# Designing a helical minibinder against an Rrf2 family regulator

A protein surface that mixes lysine and arginine with small nonpolar patches poses a chemical problem: a binder has to cover the exposed carbon without burying charges that have no partner. The target here was such a surface on a bacterial winged helix-turn-helix transcriptional regulator of the Rrf2 family, and the binder was an 87-residue minibinder. All structures and binding outcomes below were computed, and none was measured.

Target sequence: MIITRATEYAIRAVLFMATQPRGETVLKKDICREQEITPAFLTKILQPLIKQGIVGSHRGIGGGFYLAKDPADITLLDVIKAEEGPIYLNLCLAEETNCNREPTCPVNRVWREARTQLLAVLDRYSFADLCRMGAEAQNAIICGATEQKDSSSR

Starting binder: GGEELREEVEEYLRSVNELLEEEGNVSEEDVEWFMRDLLEDVGGDEELLELVRDYIEENFENEEYRDIALRVLEEYIEEQRRRRRRQ

Co-folded model of the target and the binder:
């Protein structure tokens, strides 16, 4: 599985909105400036999240977006699934595949287990968790700690 | 003001056009959303509506996207005309 550019920026946009007061509209131009993307691209990548009720919008060029759910109720998996659809990890796990080895393929079982673990990890972290993790990483950098992995959360 | 909004409209149109040219996965629904988003701020401003029409006709190279965008624009103009008659 390779996260698309659309999904990457959708995650970043949701995380940015999650740093704001709950329900507050974040201007489209502010998200675009923070993420260095165009208004049309931002609008397109957020459409799946709007359809799933994760993000709401105030239309217009001068409008913006807001989280329609508490950040604690939005997991990283929720956003990835909305953007990418079902996560198969390998084609032999996809419903449409006609892999004739599937009933007897020992590797298929390993793929199923790997997918289960991947989904569990992605579902474990809410955007509230991610905001807290980002803030902790920023504090470590500010206090002169050199060794947390860098976080670009600000 | 009016000059600032005009610049914002032009910038938005440019960002849409760039996306249409560079992204292979823009749906008809996306184009409709872009147009509705843009037109929310344009309102009934006849000069801006004409600017939008001209930009689309001159710059949207893909005929399907251009046709969708123009259709949304014309529907919007008719809706605005209907609102004026009711006022």
């Amino acid at each position: 599985m390779i996260i698309t550019r659309a999904t990457e920026y959708a995650i970043r946009a949701v995380l940015f909105m999650a740093t704001q007061p709950r329900g507050e509209t974040v201007l489209k131009k502010d998200i675009c400036r923070e993420q260095e993307i165009t208004p049309a691209f931002l609008t397109k990548i957020l459409q799946p999240l709007i359809k799933q009720g994760i993000v709401g919008s105030h239309r217009g060029i001068g409008g913006g977006f807001y989280l329609a759910k508490d950040p604690a109720d939005i997991t990283l998996l929720d956003v990835i699934k909305a953007e990418e659809g079902p996560i198969y990890l390998n084609l032999c796990l996809a419903e449409e595949t006609n892999c004739n080895r599937e009933p007897t393929c020992p590797v298929n079982r390993v793929w199923r287990e790997a997918r289960t673990q991947l989904l569990a990890v992605l579902d474990r972290y809410s955007f509230a968790d991610l905001c807290r993790m980002g803030a902790e990483a920023q504090n470590a950098i500010i206090c002169g700690a050199t060794e947390q992995k860098d976080s670009s959360s600000r | 003001g009016g000059e600032e909004l005009r610049e914002e409209v032009e910038e938005y149109l440019r960002s849409v056009n760039e996306l249409l040219e560079e992204e292979g996965n823009v749906s008809e629904e996306d184009v409709e959303w872009f147009m509705r988003d843009l037109l929310e701020d344009v309102g009934g401003d006849e000069e801006l509506l004409e600017l939008v029409r001209d930009y689309i006709e001159e710059n949207f190279e893909n005929e399907e996207y251009r046709d969708i965008a123009l259709r949304v624009l014309e529907e919007y103009i008719e809706e605005q005309r209907r609102r004026r008659r009711r006022q």

Each trial made a pair of substitutions in the parent, meaning the best design so far, and was compared with that parent.

## The two helices along the site

Trial 1 changed E to M at position 8 and L to M at position 19, both in the binder's first helix. E8 had grazed target I61, while L19 lay against target A40, F41 and K44. The pair was predicted to be harmful and was dropped. M8 rested on I61 and M19 kept the leucine's partners, but binder V9 lost I61, so one contact may simply have replaced another.

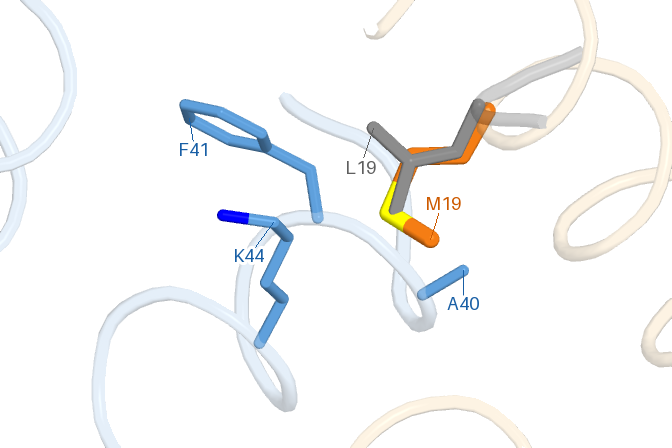
L to M at position 19 beside target A40, F41 and K44, with the old side chain gray, the new one orange and target residues blue. Only one of the repeated predictions is pictured each time, with dashes for its possible hydrogen bonds; the discussion ignores those that don't recur across predictions.

Trial 2 changed E to Y at position 11, which had no steady target contact, and D to T at position 30, a second-helix residue that only brushed target K44 and Q47. The result was superior by the score and became the parent. Y11 settled on target P39, T30 touched K44 and hydrogen-bonded to Q47, and binder E23 gained a salt bridge to K44. Aromatic rings sit well on proline, and threonine offers both a methyl and a hydroxyl, so either substitution could have contributed.

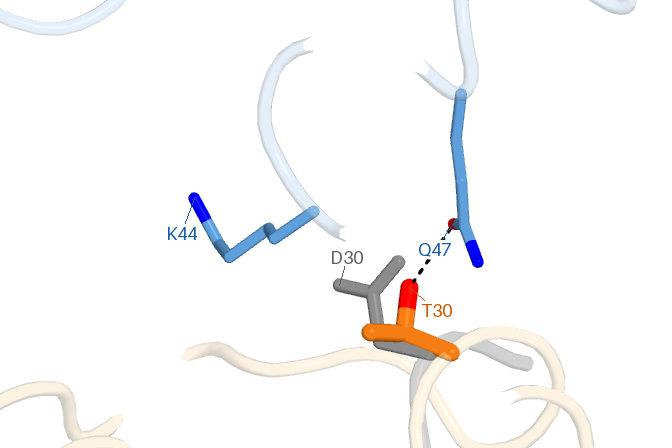
D to T at position 30, with target K44 and Q47.

Trial 3 changed F to I at position 34 and E to D at position 40. Binder F34 had covered target A40 and T43, and binder E40 had lain along target R59 and G60. Predicted to be helpful, both were carried forward. I34 also reached K44, and D40 formed a salt bridge with R59. Binder Y12 gained A40 and a hydrogen bond to T43, although it and V9 left target I61 and L19 left F41. The smaller side chains may have let the helices seat differently.

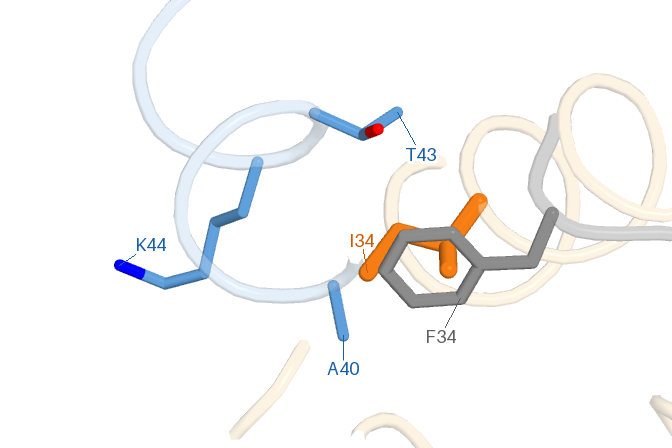
F to I at position 34, with target A40, T43 and K44.

## Polar contacts and their neighbors

Trial 4 changed L to D at position 19 and D to Q at position 37. L19 had covered target A40 and K44, while D37 had a salt bridge to target K28 and a hydrogen bond to T43. This was predicted to be very harmful, and the parent stayed. The variant could not be placed reliably on the target. Putting charge on a nonpolar contact and neutralizing a salt bridge were both plausible costs.

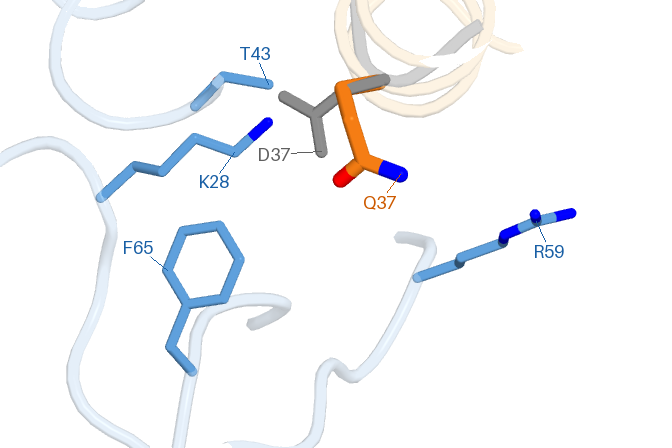
D to Q at position 37, with target K28, T43, R59 and F65.

Trial 5 again changed D to Q at position 37, the partner of K28 and T43, now with S to Q at position 15. S15 had touched target T38 and hydrogen-bonded to the backbone of A40. The variant was far inferior by the score, with no dependable binding arrangement. The shared Q37 was a suspect, though Q15 may also have been too long for its place.

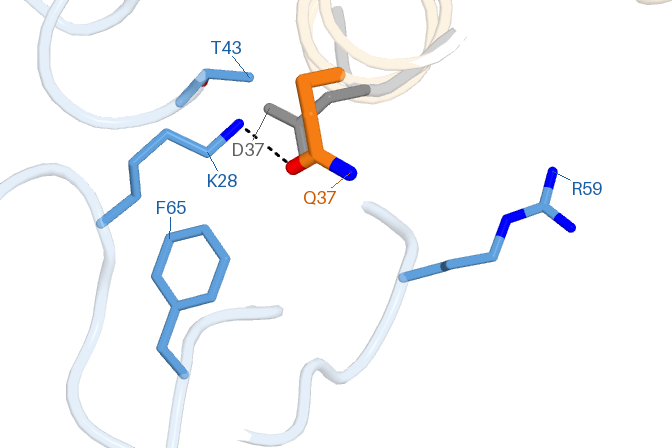
D to Q at position 37, shown against target K28, T43, R59 and F65.

Trial 6 changed E to W at loop position 23 and E to Y at position 29 in the second helix. These glutamates had formed salt bridges with target K44 and K51, respectively. The pair was predicted to be strongly harmful and was discarded. Its placement was uncertain, perhaps because the rings could not replace the charge pairing.

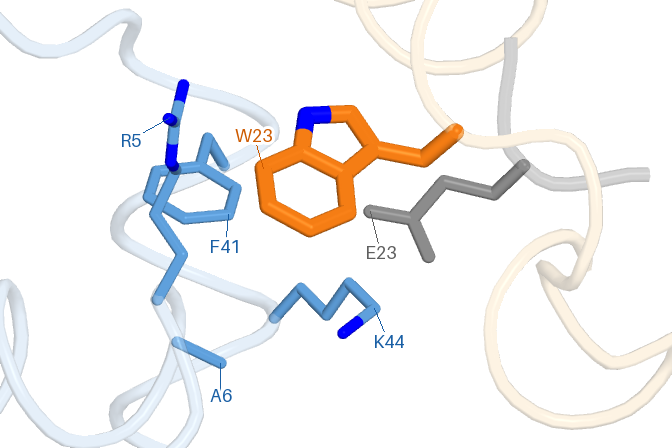
E to W at position 23, with target R5, A6, F41 and K44.

Trial 7 changed Y to W at position 12 and E to L at position 29. Y12 had covered target P39 and A40 and hydrogen-bonded to T43, and E29 had paired with target K51. By the score, the parent remained far superior. W12 lay on K28 and P39 without the bond to T43, while L29 made no lasting contact. Each substitution had removed a polar interaction, which probably mattered.

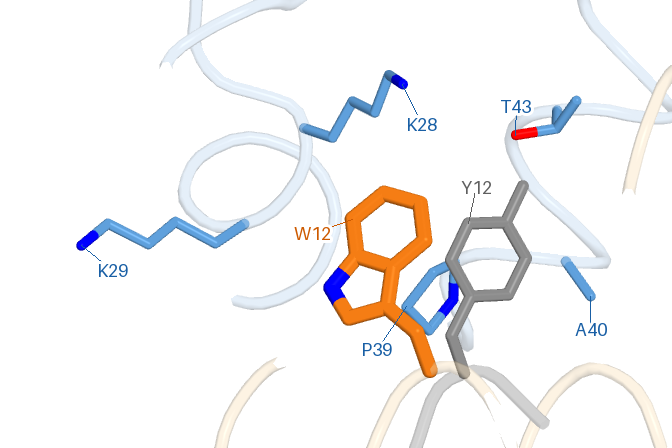
Y to W at position 12, with target K28, K29, P39, A40 and T43.

## The center of the second helix

Trial 8 restored two starting residues, changing T to D at position 30 and I to F at position 34. T30 had touched target K44 and hydrogen-bonded to Q47, and I34 had met A40, T43 and K44. The reversal was predicted to be very harmful and was not kept. D30 formed a salt bridge to K44, but binder E23 lost its own. F34 kept the same partners, yet binder Y12 shifted from A40 and T43 to I61, possibly displaced by the larger ring.

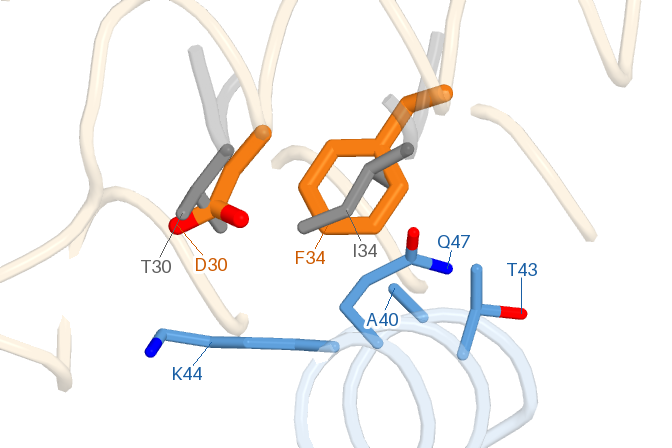
I to F at position 34 and T to D at position 30, with target A40, T43, K44 and Q47.

Trial 9 changed Y to E at position 11, which had rested on target P39, and I to M at position 34, which had met A40, T43 and K44. This design was far inferior by the score and had no trustworthy placement. Losing the ring on proline could explain it, as could exchanging a branched side chain for a flexible one.

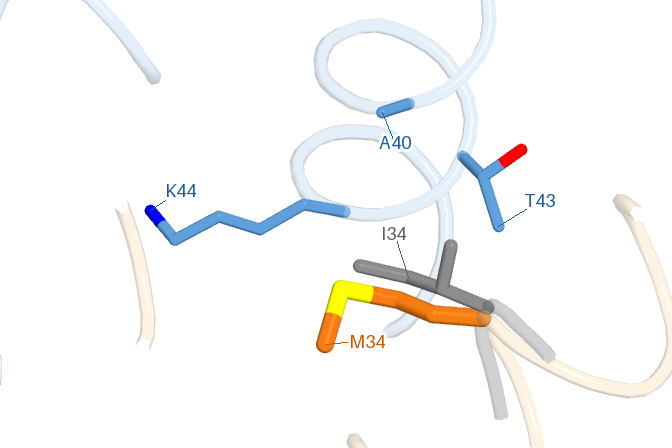
I to M at position 34, with target A40, T43 and K44.

Trial 10 changed I to A at position 34 and D to E at position 37. The isoleucine had sat against target A40, T43 and K44, and the aspartate had linked K28 and T43. The predicted effect was severely harmful, and no clear binding geometry emerged. Alanine may have left a gap, while glutamate may have been too long.

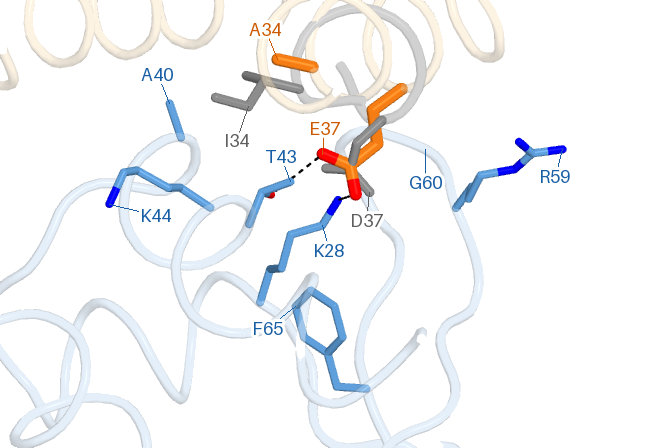
D to E at position 37 and I to A at position 34, with target K28, A40, T43, K44, R59, G60 and F65.

Trial 11 changed D to E at position 37 and D to Q at position 40, whose aspartates had paired with target K28 and R59, respectively. It scored as far inferior, so the parent was retained. E37 preserved the bonds to K28 and T43, but Q40 touched R59 without a salt bridge. Binder D41 lost its bridge to K28, and Y12 lost A40 and T43. The longer side chains may have disturbed their neighbors.

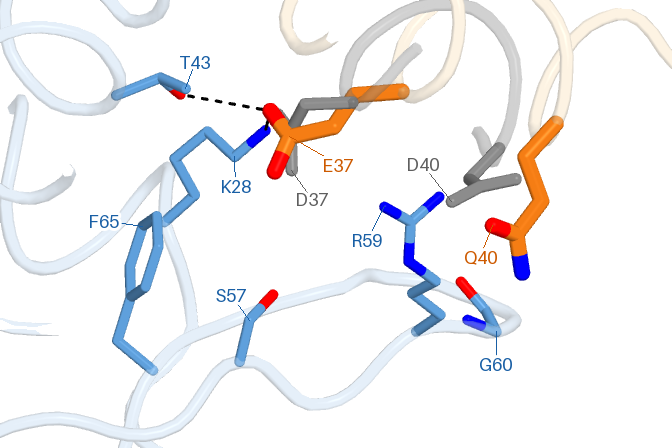
D to E at position 37 and D to Q at position 40, with target K28, T43, S57, R59, G60 and F65.

## The flanks of the interface

Trial 12 changed E to W at position 8 and W to F at position 33. E8 had formed a salt bridge with target K29. W33 had covered target T43, Q47 and I50 and hydrogen-bonded to the T43 backbone. The pair was predicted to be helpful and gave the next parent. W8 spread over target K28, K29 and P39, F33 kept the tryptophan's partners without its hydrogen bond, and binder S15 gained P39. Added ring contact with proline and the lysines' carbon chains may have outweighed the lost polar bonds, though neither substitution was tested alone.

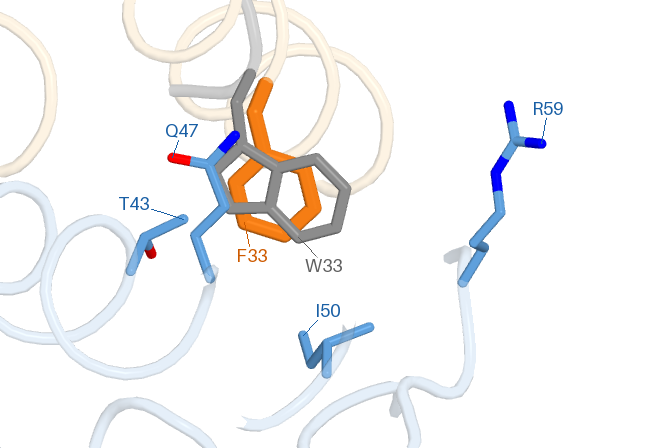
W to F at position 33, with target T43, Q47, I50 and R59.

Trial 13 changed L to A at position 19, which had covered target A40 and K44, and D to G at position 40, the partner of target R59. The variant was inferior by the score and was set aside. A19 hardly reached A40, G40 merely skimmed target G60, and binder I34 lost A40. Trimming had probably sacrificed useful contact, and glycine may also have loosened the helix.

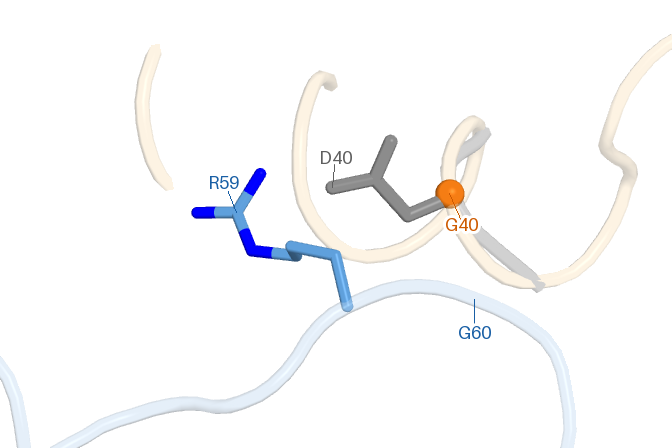
D to G at position 40, with target R59 and G60.

## Around the start of the target's central contact helix

Trial 14 changed S to A at position 15 and F to M at position 33. S15 had touched target T38 and P39 and hydrogen-bonded to the A40 backbone, while F33 had covered T43, Q47 and I50. These substitutions were predicted to be harmful and were dropped. A15 kept only T38, M33 missed I50, and binder I34 lost K44. Binder L19 regained F41, apparently too little to compensate.

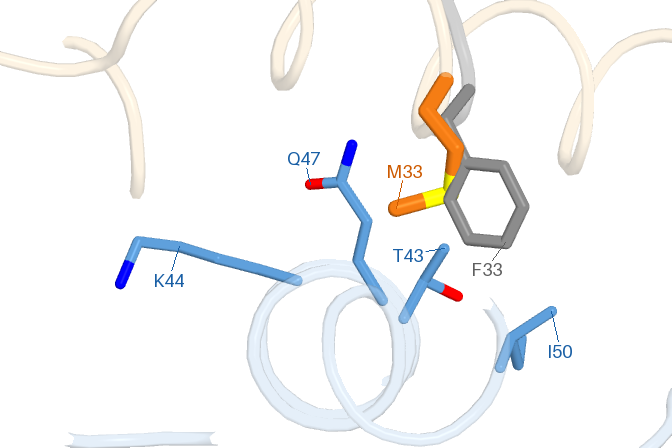
F to M at position 33, with target T43, K44, Q47 and I50.

Trial 15 changed S to D at position 15, next to target T38, P39 and A40, and D to Y at position 41, which had paired with target K28. The parent stayed superior by the score. D15 kept the backbone hydrogen bond and added one to T38, but Y41 made only glancing contact with K28, I61 and G63. Binder I34 also lost A40. The missing salt bridge was a plausible cause, leaving the value of D15 unresolved.

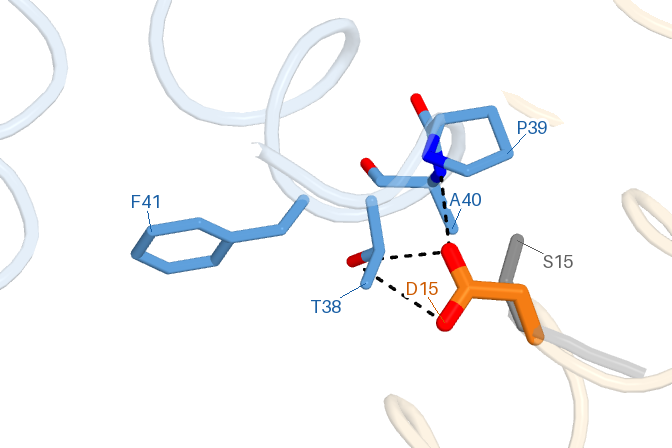
S to D at position 15, with target T38, P39, A40 and F41.

Trial 16 changed S to G at position 15 and I to K at position 34. S15 had hydrogen-bonded to the backbone of target A40, and I34 had sat against A40, T43 and K44. The outcome was predicted to be very harmful, and the binder's position was unresolved. Glycine removed the hydroxyl, and lysine probably brought positive charge close to K44.

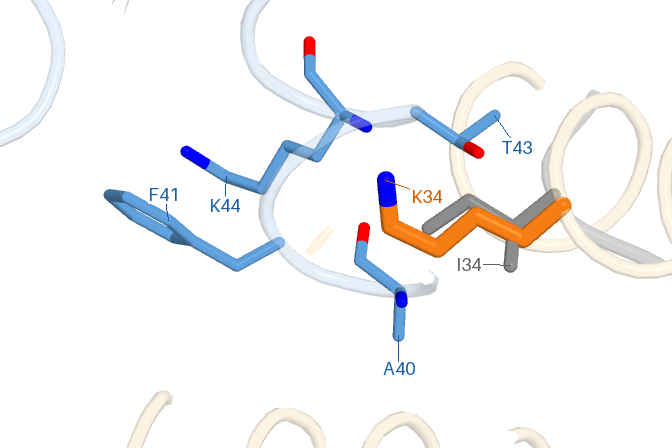
I to K at position 34, overlaid on the parent's pose, with target A40, F41, T43 and K44.

## The acids facing target K28

Trial 17 changed D to S at position 37 and D to Q at position 41. Both aspartates had formed salt bridges with target K28, and D37 had also hydrogen-bonded to T43. The variant was far inferior by the score and found no convincing placement, plausibly because K28 had lost its acidic partners.

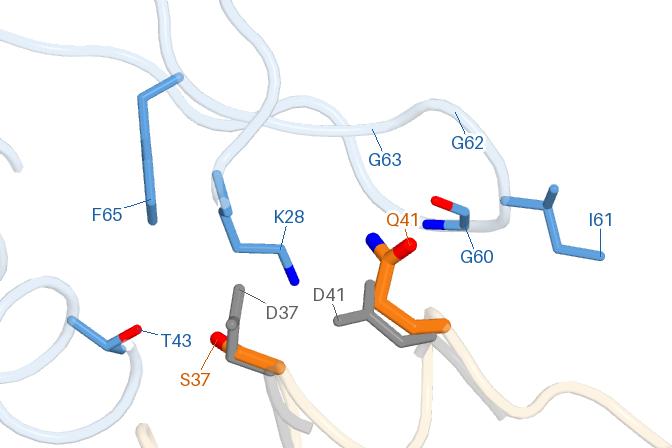
D to S at position 37 and D to Q at position 41, overlaid on the parent's pose, with target K28, T43, G60, I61, G62, G63 and F65.

## The final complex

The best design came from trial 12 and carried W8, Y11, T30, F33, I34 and D40. It was far superior to the start by the score, and its interface was predicted with confidence.

Final binder: GGEELREWVEYYLRSVNELLEEEGNVSEETVEFIMRDLLDDVGGDEELLELVRDYIEENFENEEYRDIALRVLEEYIEEQRRRRRRQ

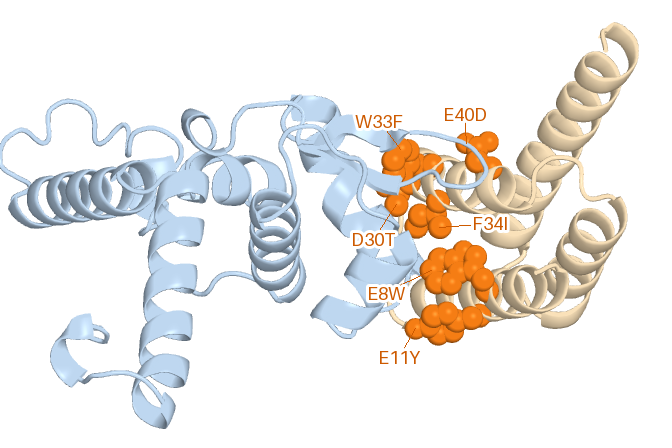
The final complex, with the target pale blue, the binder pale orange and side chains that differ from the start as orange spheres.

## What the target wanted

The predictions favored aromatic binder residues at 8, 11 and 12 around target P39, with tyrosine at 12 also hydrogen-bonding to T43. Target A40 was covered by binder V16, L19 and a branched I34, while binder F33 reached target I50. Small hydroxyl side chains suited binder positions 15 and 30, facing the A40 backbone and Q47.

Around this core, the predictions favored acids opposite the target's basic residues: binder E23 for K44, E29 for K51, D37 and D41 for K28, and D40 for R59. Position 8 was the exception, where a ring replaced a salt bridge in a superior design.

The changes to avoid, by these predictions, were neutralizing the other acids, lengthening D37, shrinking or charging L19, and replacing I34 with F, M, A or K. Because substitutions came in pairs, each of these position-level preferences remained an inference.